# Designing an antibody Fv against a Microviridae nonstructural protein

The target is a nonstructural protein from unclassified Microviridae, possibly a single domain of it: MKLYAIKDKAMGFNSPFGANNNYHAQRMTADSMRDEKSLLSTHPEDYDLYELGEYDTDTGTIKPEVKFMNNLSDFKA

The starting Fv, with its heavy chain (HC) and light chain (LC) each numbered sequentially: VH: EVQLQQSGAELVRAGSSVKMSCKASGYTFTYKRMNWVKQRPGQGLEWIGYIGPGNGDIKYNEKFKGKTTLTVDKSSSTAYMQLRSLTSEDSAVYFCARAYMTEKMFGLDYWGQGTTLTVSS VL: DIQMTQTTSSLSASLGDRVTISCRASQDGDLPVNWYQQKPDGTVSLLIYYTDELQSGVPSRFSGSGSGTDYSLTISNLEQEDIATYFCQQYDNNEYTFGGGTKLEIK

Predicted starting complex, target first:
């Protein structure tokens, strides 16, 4: 399982979430922006999506690999 | 309403550089990545890379690193691709294509008409 | 890295035929497949996204299917305007990977 987080450029990383792959994480992030009143939707340029690493569900270990994926403005309709 | 208008055909000498353009209209330019795609005569489509006009984020296909530079001019809603050290292998049609990314669709939903590049020796 | 394989590079069919174009992903990444149409004049357009969803304005005679590594595009009741080259595509790791294309001709 891969781990992801949205980074507020001013305040740091939000709580991580899991997804099967980068595509699913990107789609989940786009779906979270459906609330047009949220800061993610009104100020998407202030937020970035990151991959954080892999979580092994058999051992409970995390292999960190922090990579930039998107600025949230990429997901504006 | 969305349109991607590319610059005209280019005939250039091997060893030189070329810069082609893709002017976008009908949408918010800074909200969509601009992708570039190469097609050699009689061959398939090959992704070159993208540039995010809002944040300046760029990613290149490894095969095109060192060959290609992507830039934008936000004030004119225009994306540019420069190819350097041209050889006959660079003779192709080059497309720009807009990335659409929502919970319902991820795809290259609008394409420019293509720019034909011919590299002469 | 993903590779997309369209083993049939050229295919001939008659008007009114049902045609199926195949595409294979090198791995099962749990990723959808998109299909693009390139007309003889070079014009490229998105045809199908998310494996089986039609882009706006695409005739219902087009359909997509597949899962895992095997995907297909089907054209029922082939028409003259369907002469084109068809490319499958997957998106992963912020990169686009296209199949080699299948050129469809009318006999």
């Amino acid at each position: 399982m891969k781990l992801y987080a949205i980074k507020d450029k001013a305040m740091g990383f939000n709580s991580p979430f899991g997804a099967n792959n980068n595509y699913h994480a990107q789609r989940m992030t786009a779906d979270s922006m459906r609330d047009e009143k949220s800061l993610l939707s009104t100020h998407p340029e202030d937020y970035d999506l990151y991959e954080l690493g892999e979580y092994d569900t058999d051992t409970g270990t995390i292999k960190p690999e922090v990579k930039f994926m998107n600025n949230l403005s990429d997901f504006k309709a | 309403e969305v349109q991607l208008q590319q610059s005209g055909a280019e005939l250039v000498r091997a060893g030189s550089s070329v810069k082609m353009s893709c002017k976008a209209s009908g949408y918010t330019f800074t909200y969509k990545r601009m992708n570039w795609v190469k097609q050699r005569p009689g061959q398939g489509l090959e992704w070159i890379g993208y540039i995010g006009p809002g944040n300046g984020d760029i990613k290149y296909n490894e095969k095109f690193k060192g060959k290609t530079t992507l830039t934008v001019d936000k004030s004119s809603s225009t994306a540019y691709m420069q190819l350097r050290s041209l050889t006959s292998e660079d003779s192709a049609v080059y497309f720009c294509a807009r990335a659409y990314m929502t919970e319902k669709m991820f795809g290259l939903d609008y394409w420019g008409q293509g720019t034909t590049l011919t590299v002469s020796s | 890295d993903i590779q997309m394989t369209q083993t049939t590079s050229s295919l001939s069919a008659s008007l009114g035929d049902r045609v199926t174009i195949s595409c294979r992903a090198s791995q099962d990444g749990d990723l959808p497949v998109n299909w693009y149409q390139q007309k003889p004049d070079g014009t490229v357009s998105l045809l199908i996204y998310y494996t089986d969803e039609l882009q706006s304005g695409v005739p219902s005679r087009f359909s997509g299917s597949g899962s895992g590594t095997d995907y297909s595009l089907t054209i029922s009741n082939l028409e003259q305007e369907d002469i084109a080259t068809y490319f499958c595509q997957q998106y992963d790791n912020n990169e686009y990977t296209f199949g080699g294309g299948t050129k469809l001709e009318i006999k």

Every structure and outcome here is a computed prediction, not a laboratory measurement.

## 1. What do HC Y31→L, HC Y100→D and LC D30→K do?

Predicted binding is much weaker than for the starting design, the first incumbent. HC Y31 had rested against target K76, HC Y100 had grazed A77, and LC D30 had hydrogen-bonded to N21 and H24. The candidate has no reliable pose, so the loss cannot be traced to one mutation.

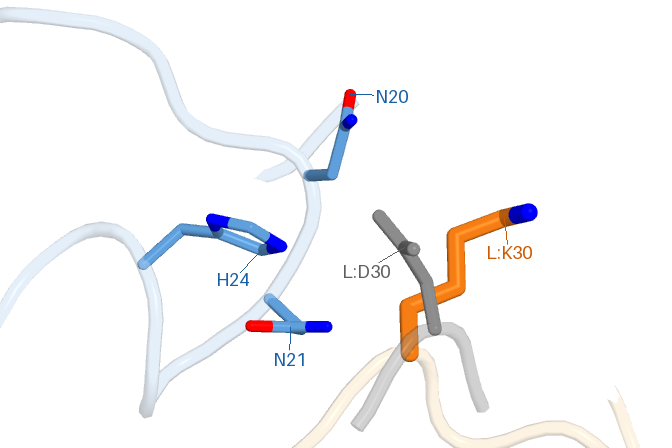
LC D30→K laid onto the earlier pose near target N20, N21 and H24, with the old side chain gray, the new one orange and target residues blue. In every panel, a dashed line is a polar contact in that particular model; the text follows the consensus of the predictions, so the two can differ.

## 2. How does the Fv fare with HC E103→K and LC N94→Q?

It is predicted to bind more weakly. LC Q94 preserves the hydrogen bonds to target Q26 and the M69 backbone. HC K103, however, gives up the glutamate's contacts with target R27, A30, D31 and R34, and HC K104 ends up near R27. Added positive charge probably suits this arginine-bearing helix poorly.

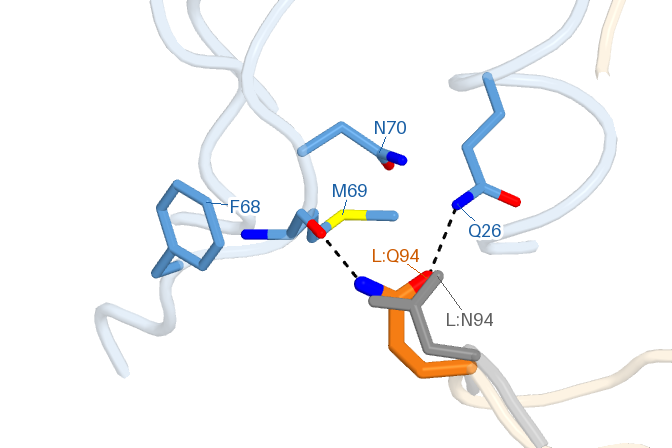
LC N94→Q with target Q26, F68, M69 and N70.

## 3. What comes of HC F106→Y and LC N94→D?

The pair is predicted to diminish binding. In CDR-H3, HC Y106 gains hydrogen bonds to the backbone of target Q26 and R27 but no longer packs against F75. LC D94 holds Q26 yet loses the M69 backbone, plausibly because aspartate lacks asparagine's hydrogen-bond donor. Either loss could matter.

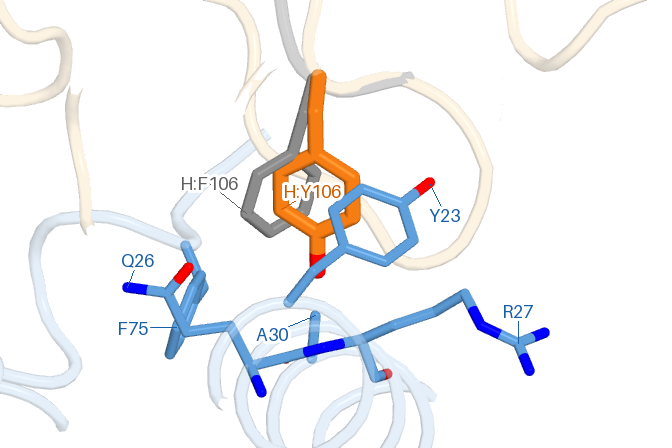
HC F106→Y among target Y23, Q26, R27, A30 and F75.

## 4. What happens with LC G29→T and LC Y50→D?

Predicted binding is about the same, and the incumbent stays. In CDR-L2, LC D50 trades packing on target Y23 and R27 for a hydrogen bond and a salt bridge, respectively. In CDR-L1, LC T29 and LC D30 lose their backbone hydrogen bonds to target N21. Gains and losses may cancel.

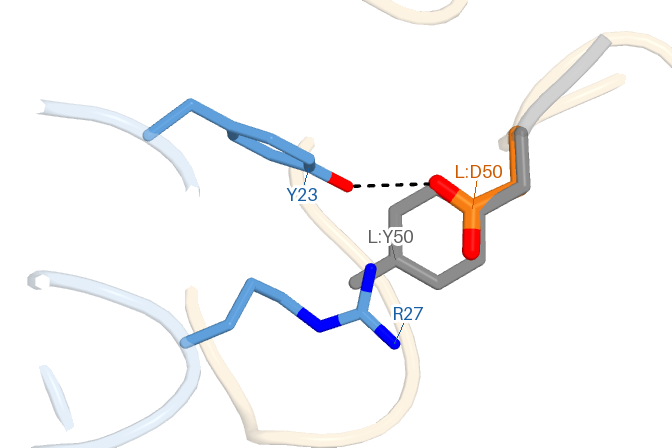
LC Y50→D beside target Y23 and R27.

## 5. What is the effect of HC K32→D, HC R33→W and HC E103→L?

This candidate is predicted to bind far more weakly, with no dependable pose. The mutations replace HC K32, which bonded to the target K76 backbone, HC R33, which formed a salt bridge with D74, and HC E103, which lay along the R27 to R34 helix. Their separate costs are unknown.

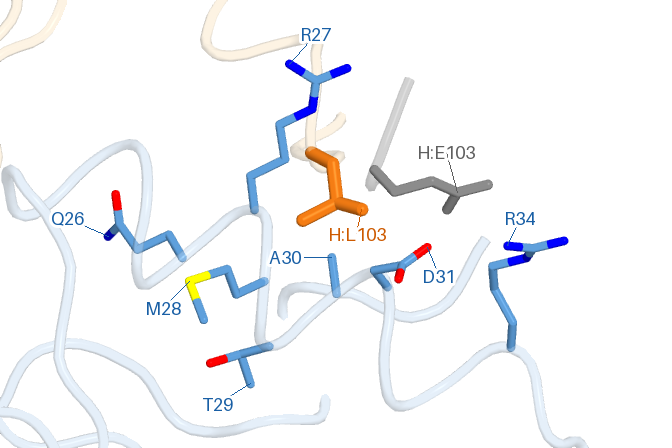
HC E103→L laid onto the earlier pose near target R27, A30, D31 and R34.

## 6. What about HC Y31→N, HC F106→Y and LC Y91→K?

Predicted binding is far weaker, and the pose is uncertain. HC Y31 had packed on target K76, HC F106 on Y23, Q26, R27 and F75, and LC Y91 had brushed Q26. HC Y106 still gave a pose in candidate 3, so the other mutations probably contribute, perhaps by putting a charge into a partly enclosed spot.

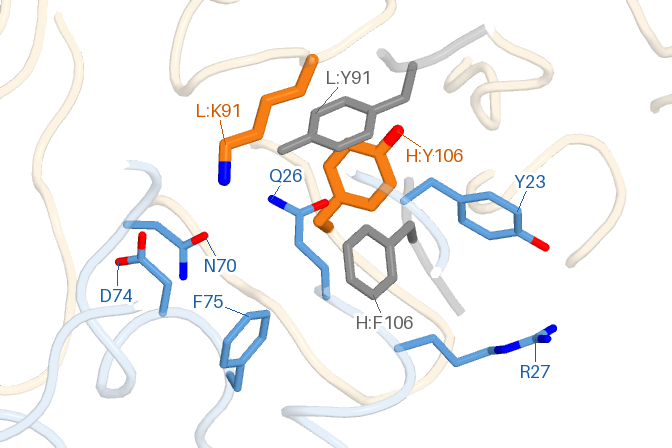
HC F106→Y and LC Y91→K near target Y23, Q26, R27 and F75.

## 7. How do HC N55→S and HC M101→I affect binding?

They are predicted to diminish it. HC S55 still meets target N71. HC I101 keeps methionine's contact with target F75 but not D74, and HC F106 also loses F75. Isoleucine, branched close to its backbone, may disturb how CDR-H3 settles here.

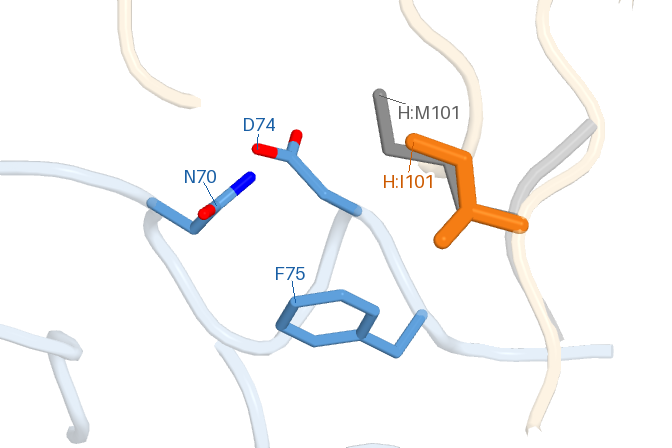
HC M101→I near target N70, D74 and F75.

## 8. Where do HC Y31→K, HC F106→M and LC N93→D lead?

The candidate is predicted to bind more tightly and becomes the incumbent. In CDR-L3, LC D93 keeps the hydrogen bond to target N22 and adds a salt bridge with K67, a plausible source of the gain. Flexible HC M106 covers the same residues as phenylalanine, while HC K31 leaves target K76 and only skims S73 and D74. No mutation can be credited alone.

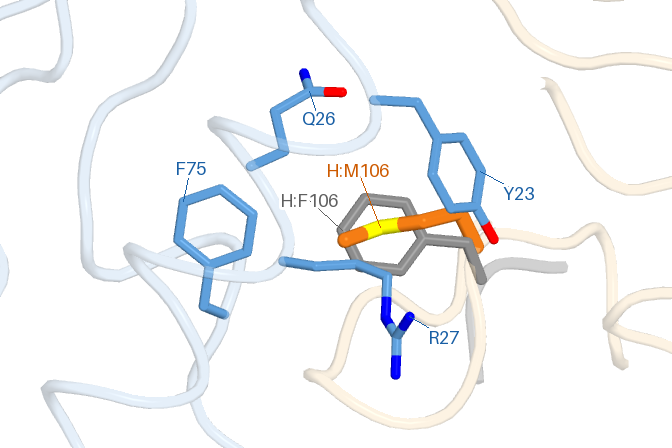
HC F106→M among target Y23, Q26, R27 and F75.

## 9. What follows from HC R33→Y, LC P32→Y and LC Y91→I?

Predicted binding is much weaker, and no convincing pose emerges. Tyrosine cannot reproduce the salt bridge from HC R33 to target D74. LC P32 and LC Y91 both packed on target Y23 in the incumbent, so that ring's surroundings change too.

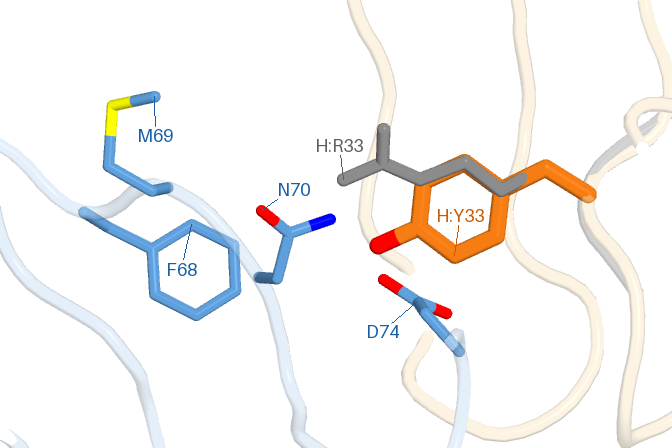
HC R33→Y laid onto the earlier pose near target F68, M69, N70 and D74.

## 10. How does a candidate with HC D57→N, HC T102→V and LC P32→V do?

It is predicted to bind much more weakly and has no trustworthy pose. HC D57 had lain against target F68, HC T102 had lightly touched A30 and F75, and LC P32 had packed on Y23. These modest changes in size leave the result unexplained, though losing proline could loosen CDR-L1.

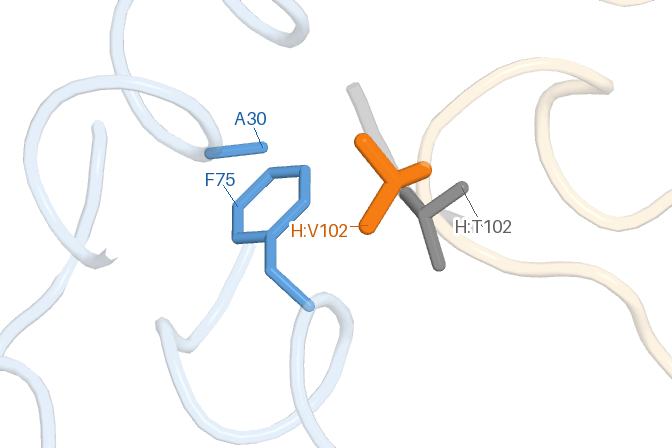
HC T102→V near target A30 and F75.

## 11. What do HC N55→D, HC M101→L and HC M106→F bring?

Predicted binding is weaker. HC N55, in CDR-H2, had only grazed target F68 and N71, whereas the aspartate puts a negative charge near D74, where repulsion is likely. HC L101 keeps target F75 but loses D74, and HC F106 touches the same residues as methionine did.

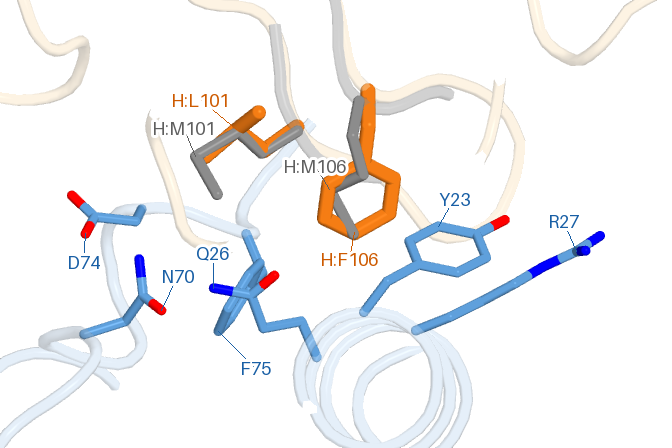
HC M106→F and HC M101→L near target Y23, R27, D74 and F75.

## 12. What results from LC P32→V and LC D93→L?

These mutations are predicted to diminish binding sharply, leaving the pose unresolved. Leucine can make neither the hydrogen bond to target N22 nor the salt bridge with K67. LC P32, which packs on target Y23, has been replaced in several candidates that lost their pose, though never alone.

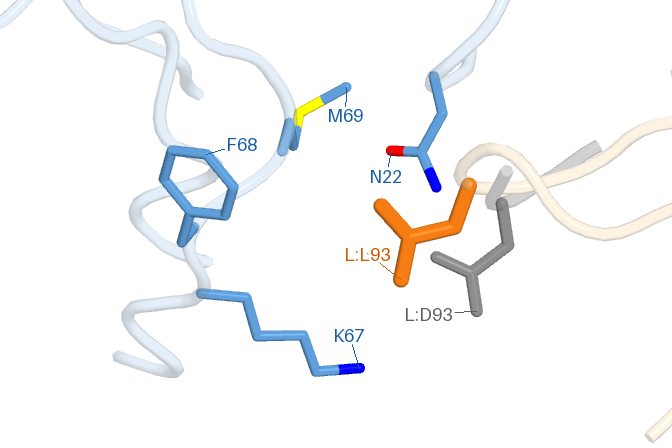
LC D93→L near target N22, K67, F68 and M69.

## 13. What changes with HC M105→V, LC D30→Y and LC Y50→Q?

The Fv is predicted to bind far more weakly. LC Y30 loses the backbone hydrogen bond to target N21. LC Q50 scarcely reaches target R27, where tyrosine had packed and hydrogen-bonded, and both it and LC Y91 lose Y23. HC 105 has no steady contact either way, so the light chain's loosened hold is the likelier cause.

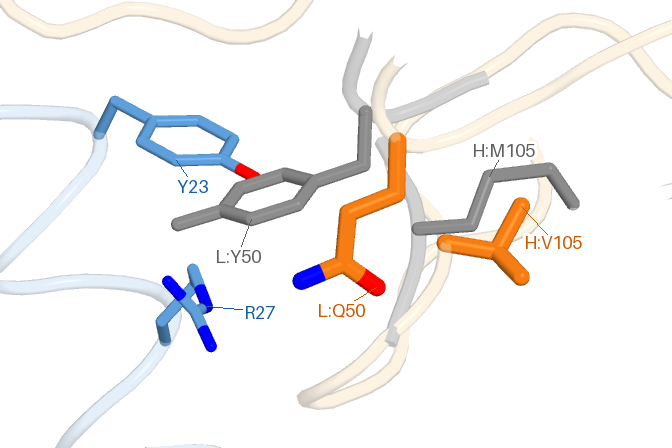
LC Y50→Q and HC M105→V with target Y23 and R27.

## 14. How do HC M101→L, LC G29→D and LC Y91→F work out?

They are predicted to boost binding, and this candidate takes over as incumbent. HC L101 packs on target F75 but not D74, LC D29 keeps the backbone bond to N21, and LC F91 stays against Y23. Elsewhere, hydrogen bonds form from HC M106 to Y23 and LC N94 to N70, while those from HC R33 to M69 and LC D93 to N22 disappear.

These exchanges do not clearly explain the gain. HC L101 also appeared in candidate 11, so its presence there hardly guaranteed an improvement.

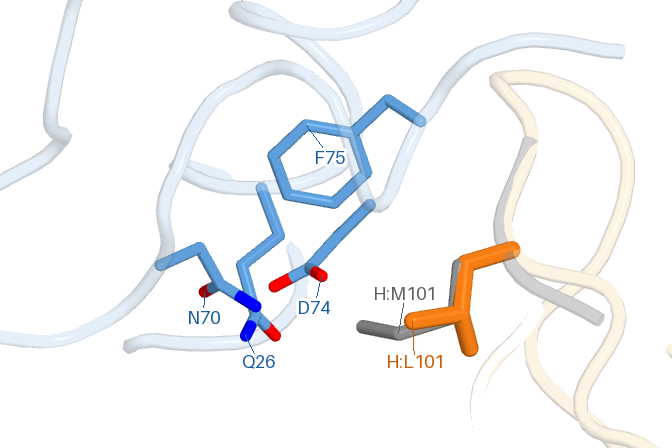
HC M101→L near target Q26, N70, D74 and F75.

## 15. What do HC R33→W, HC N55→L and LC N94→M do together?

Predicted binding is far weaker, with no reliable pose. Hydrophobic side chains replace a polar network: HC R33 paired with target D74, HC N55 hydrogen-bonded to S73 and D74, and LC N94 to Q26, N70 and the M69 backbone. Those target groups would probably be left without partners.

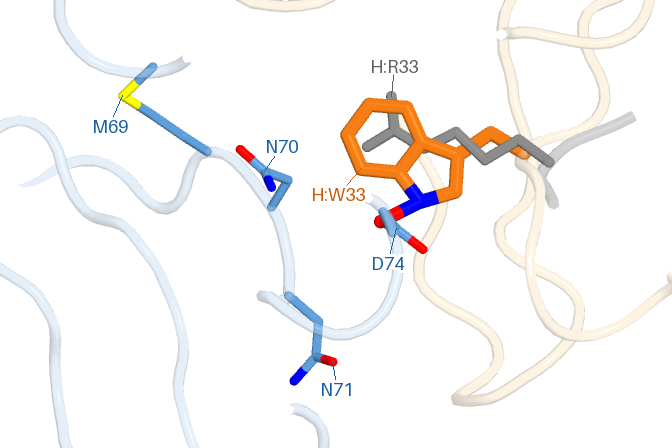
HC R33→W near target M69, N70, N71 and D74.

## 16. What is the outcome of HC K32→I and HC A99→D?

Predicted binding is stronger, making this the incumbent. HC I32 gives up lysine's hydrogen bond to the target K76 backbone, and HC 99 makes no steady contact before or after. Their neighbors engage instead: HC K31 bonds to K76, HC Y100 packs against it, and HC N55 packs on N71. The benefit seems indirect, perhaps from resettled loops or less positive charge near K76.

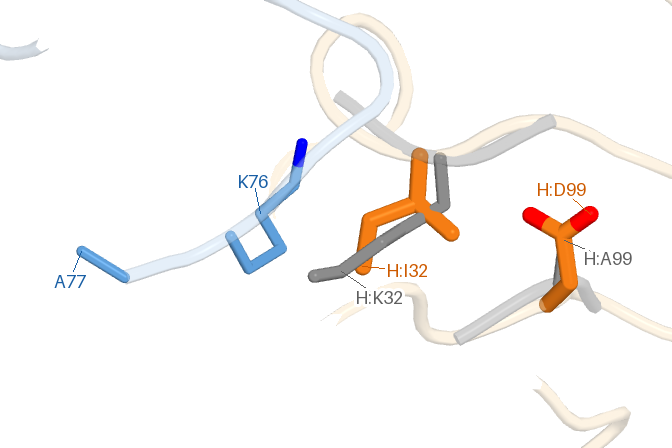
HC K32→I and HC A99→D near target K76 and A77.

## 17. How do LC Y50→R and LC F91→I fare?

The candidate is predicted to bind more weakly. LC R50 replaces tyrosine's contacts with target Y23 and R27 with a positive charge beside R27, which probably repels it. LC I91 loses the contact that phenylalanine made with target Y23.

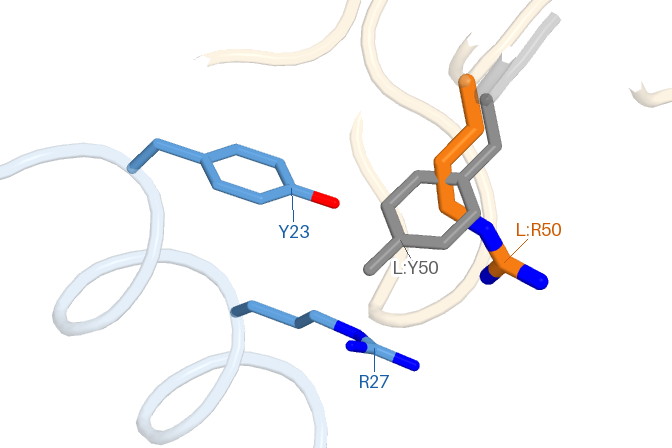
LC Y50→R beside target Y23 and R27.

## What does this target want from a binder?

The best design is candidate 16, which carries the mutations of candidates 8, 14 and 16 and is predicted to bind far more tightly than the start: VH: EVQLQQSGAELVRAGSSVKMSCKASGYTFTKIRMNWVKQRPGQGLEWIGYIGPGNGDIKYNEKFKGKTTLTVDKSSSTAYMQLRSLTSEDSAVYFCARDYLTEKMMGLDYWGQGTTLTVSS VL: DIQMTQTTSSLSASLGDRVTISCRASQDDDLPVNWYQQKPDGTVSLLIYYTDELQSGVPSRFSGSGSGTDYSLTISNLEQEDIATYFCQQFDDNEYTFGGGTKLEIK

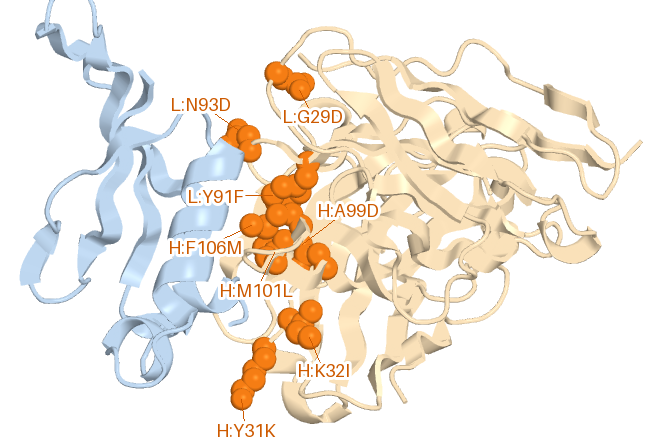
The final complex, with the target pale blue, the binder pale orange and side chains that differ from the start as orange spheres.

Mutations always came in groups, so preferences at single positions are inferences. Around target Y23, Q26 and R27, the predictions favor close nonpolar packing from LC L31, LC P32, an aromatic ring at LC 91 and methionine at HC 106. LC 50 suits tyrosine, and aspartate appears tolerable. Leucine at HC 101 covers target F75, while HC K31, HC Y100 and HC T102 gather around K76, with HC I32 and HC D99 apparently helping indirectly.

Around that packing, the predictions favor complementary charges: HC R33 with target D74, HC E103 with R34, and LC D93 with K67. They also favor asparagines at HC 55 and LC 94 for hydrogen bonding, and aspartates at LC 29 and LC 30, whose backbones hold target N21.

They disfavor positive charge near target R27, further negative charge near D74, replacing LC P32, and swapping the salt-bridging or hydrogen-bonding side chains of HC R33, HC N55, HC E103, LC D93 and LC N94 for hydrophobic ones.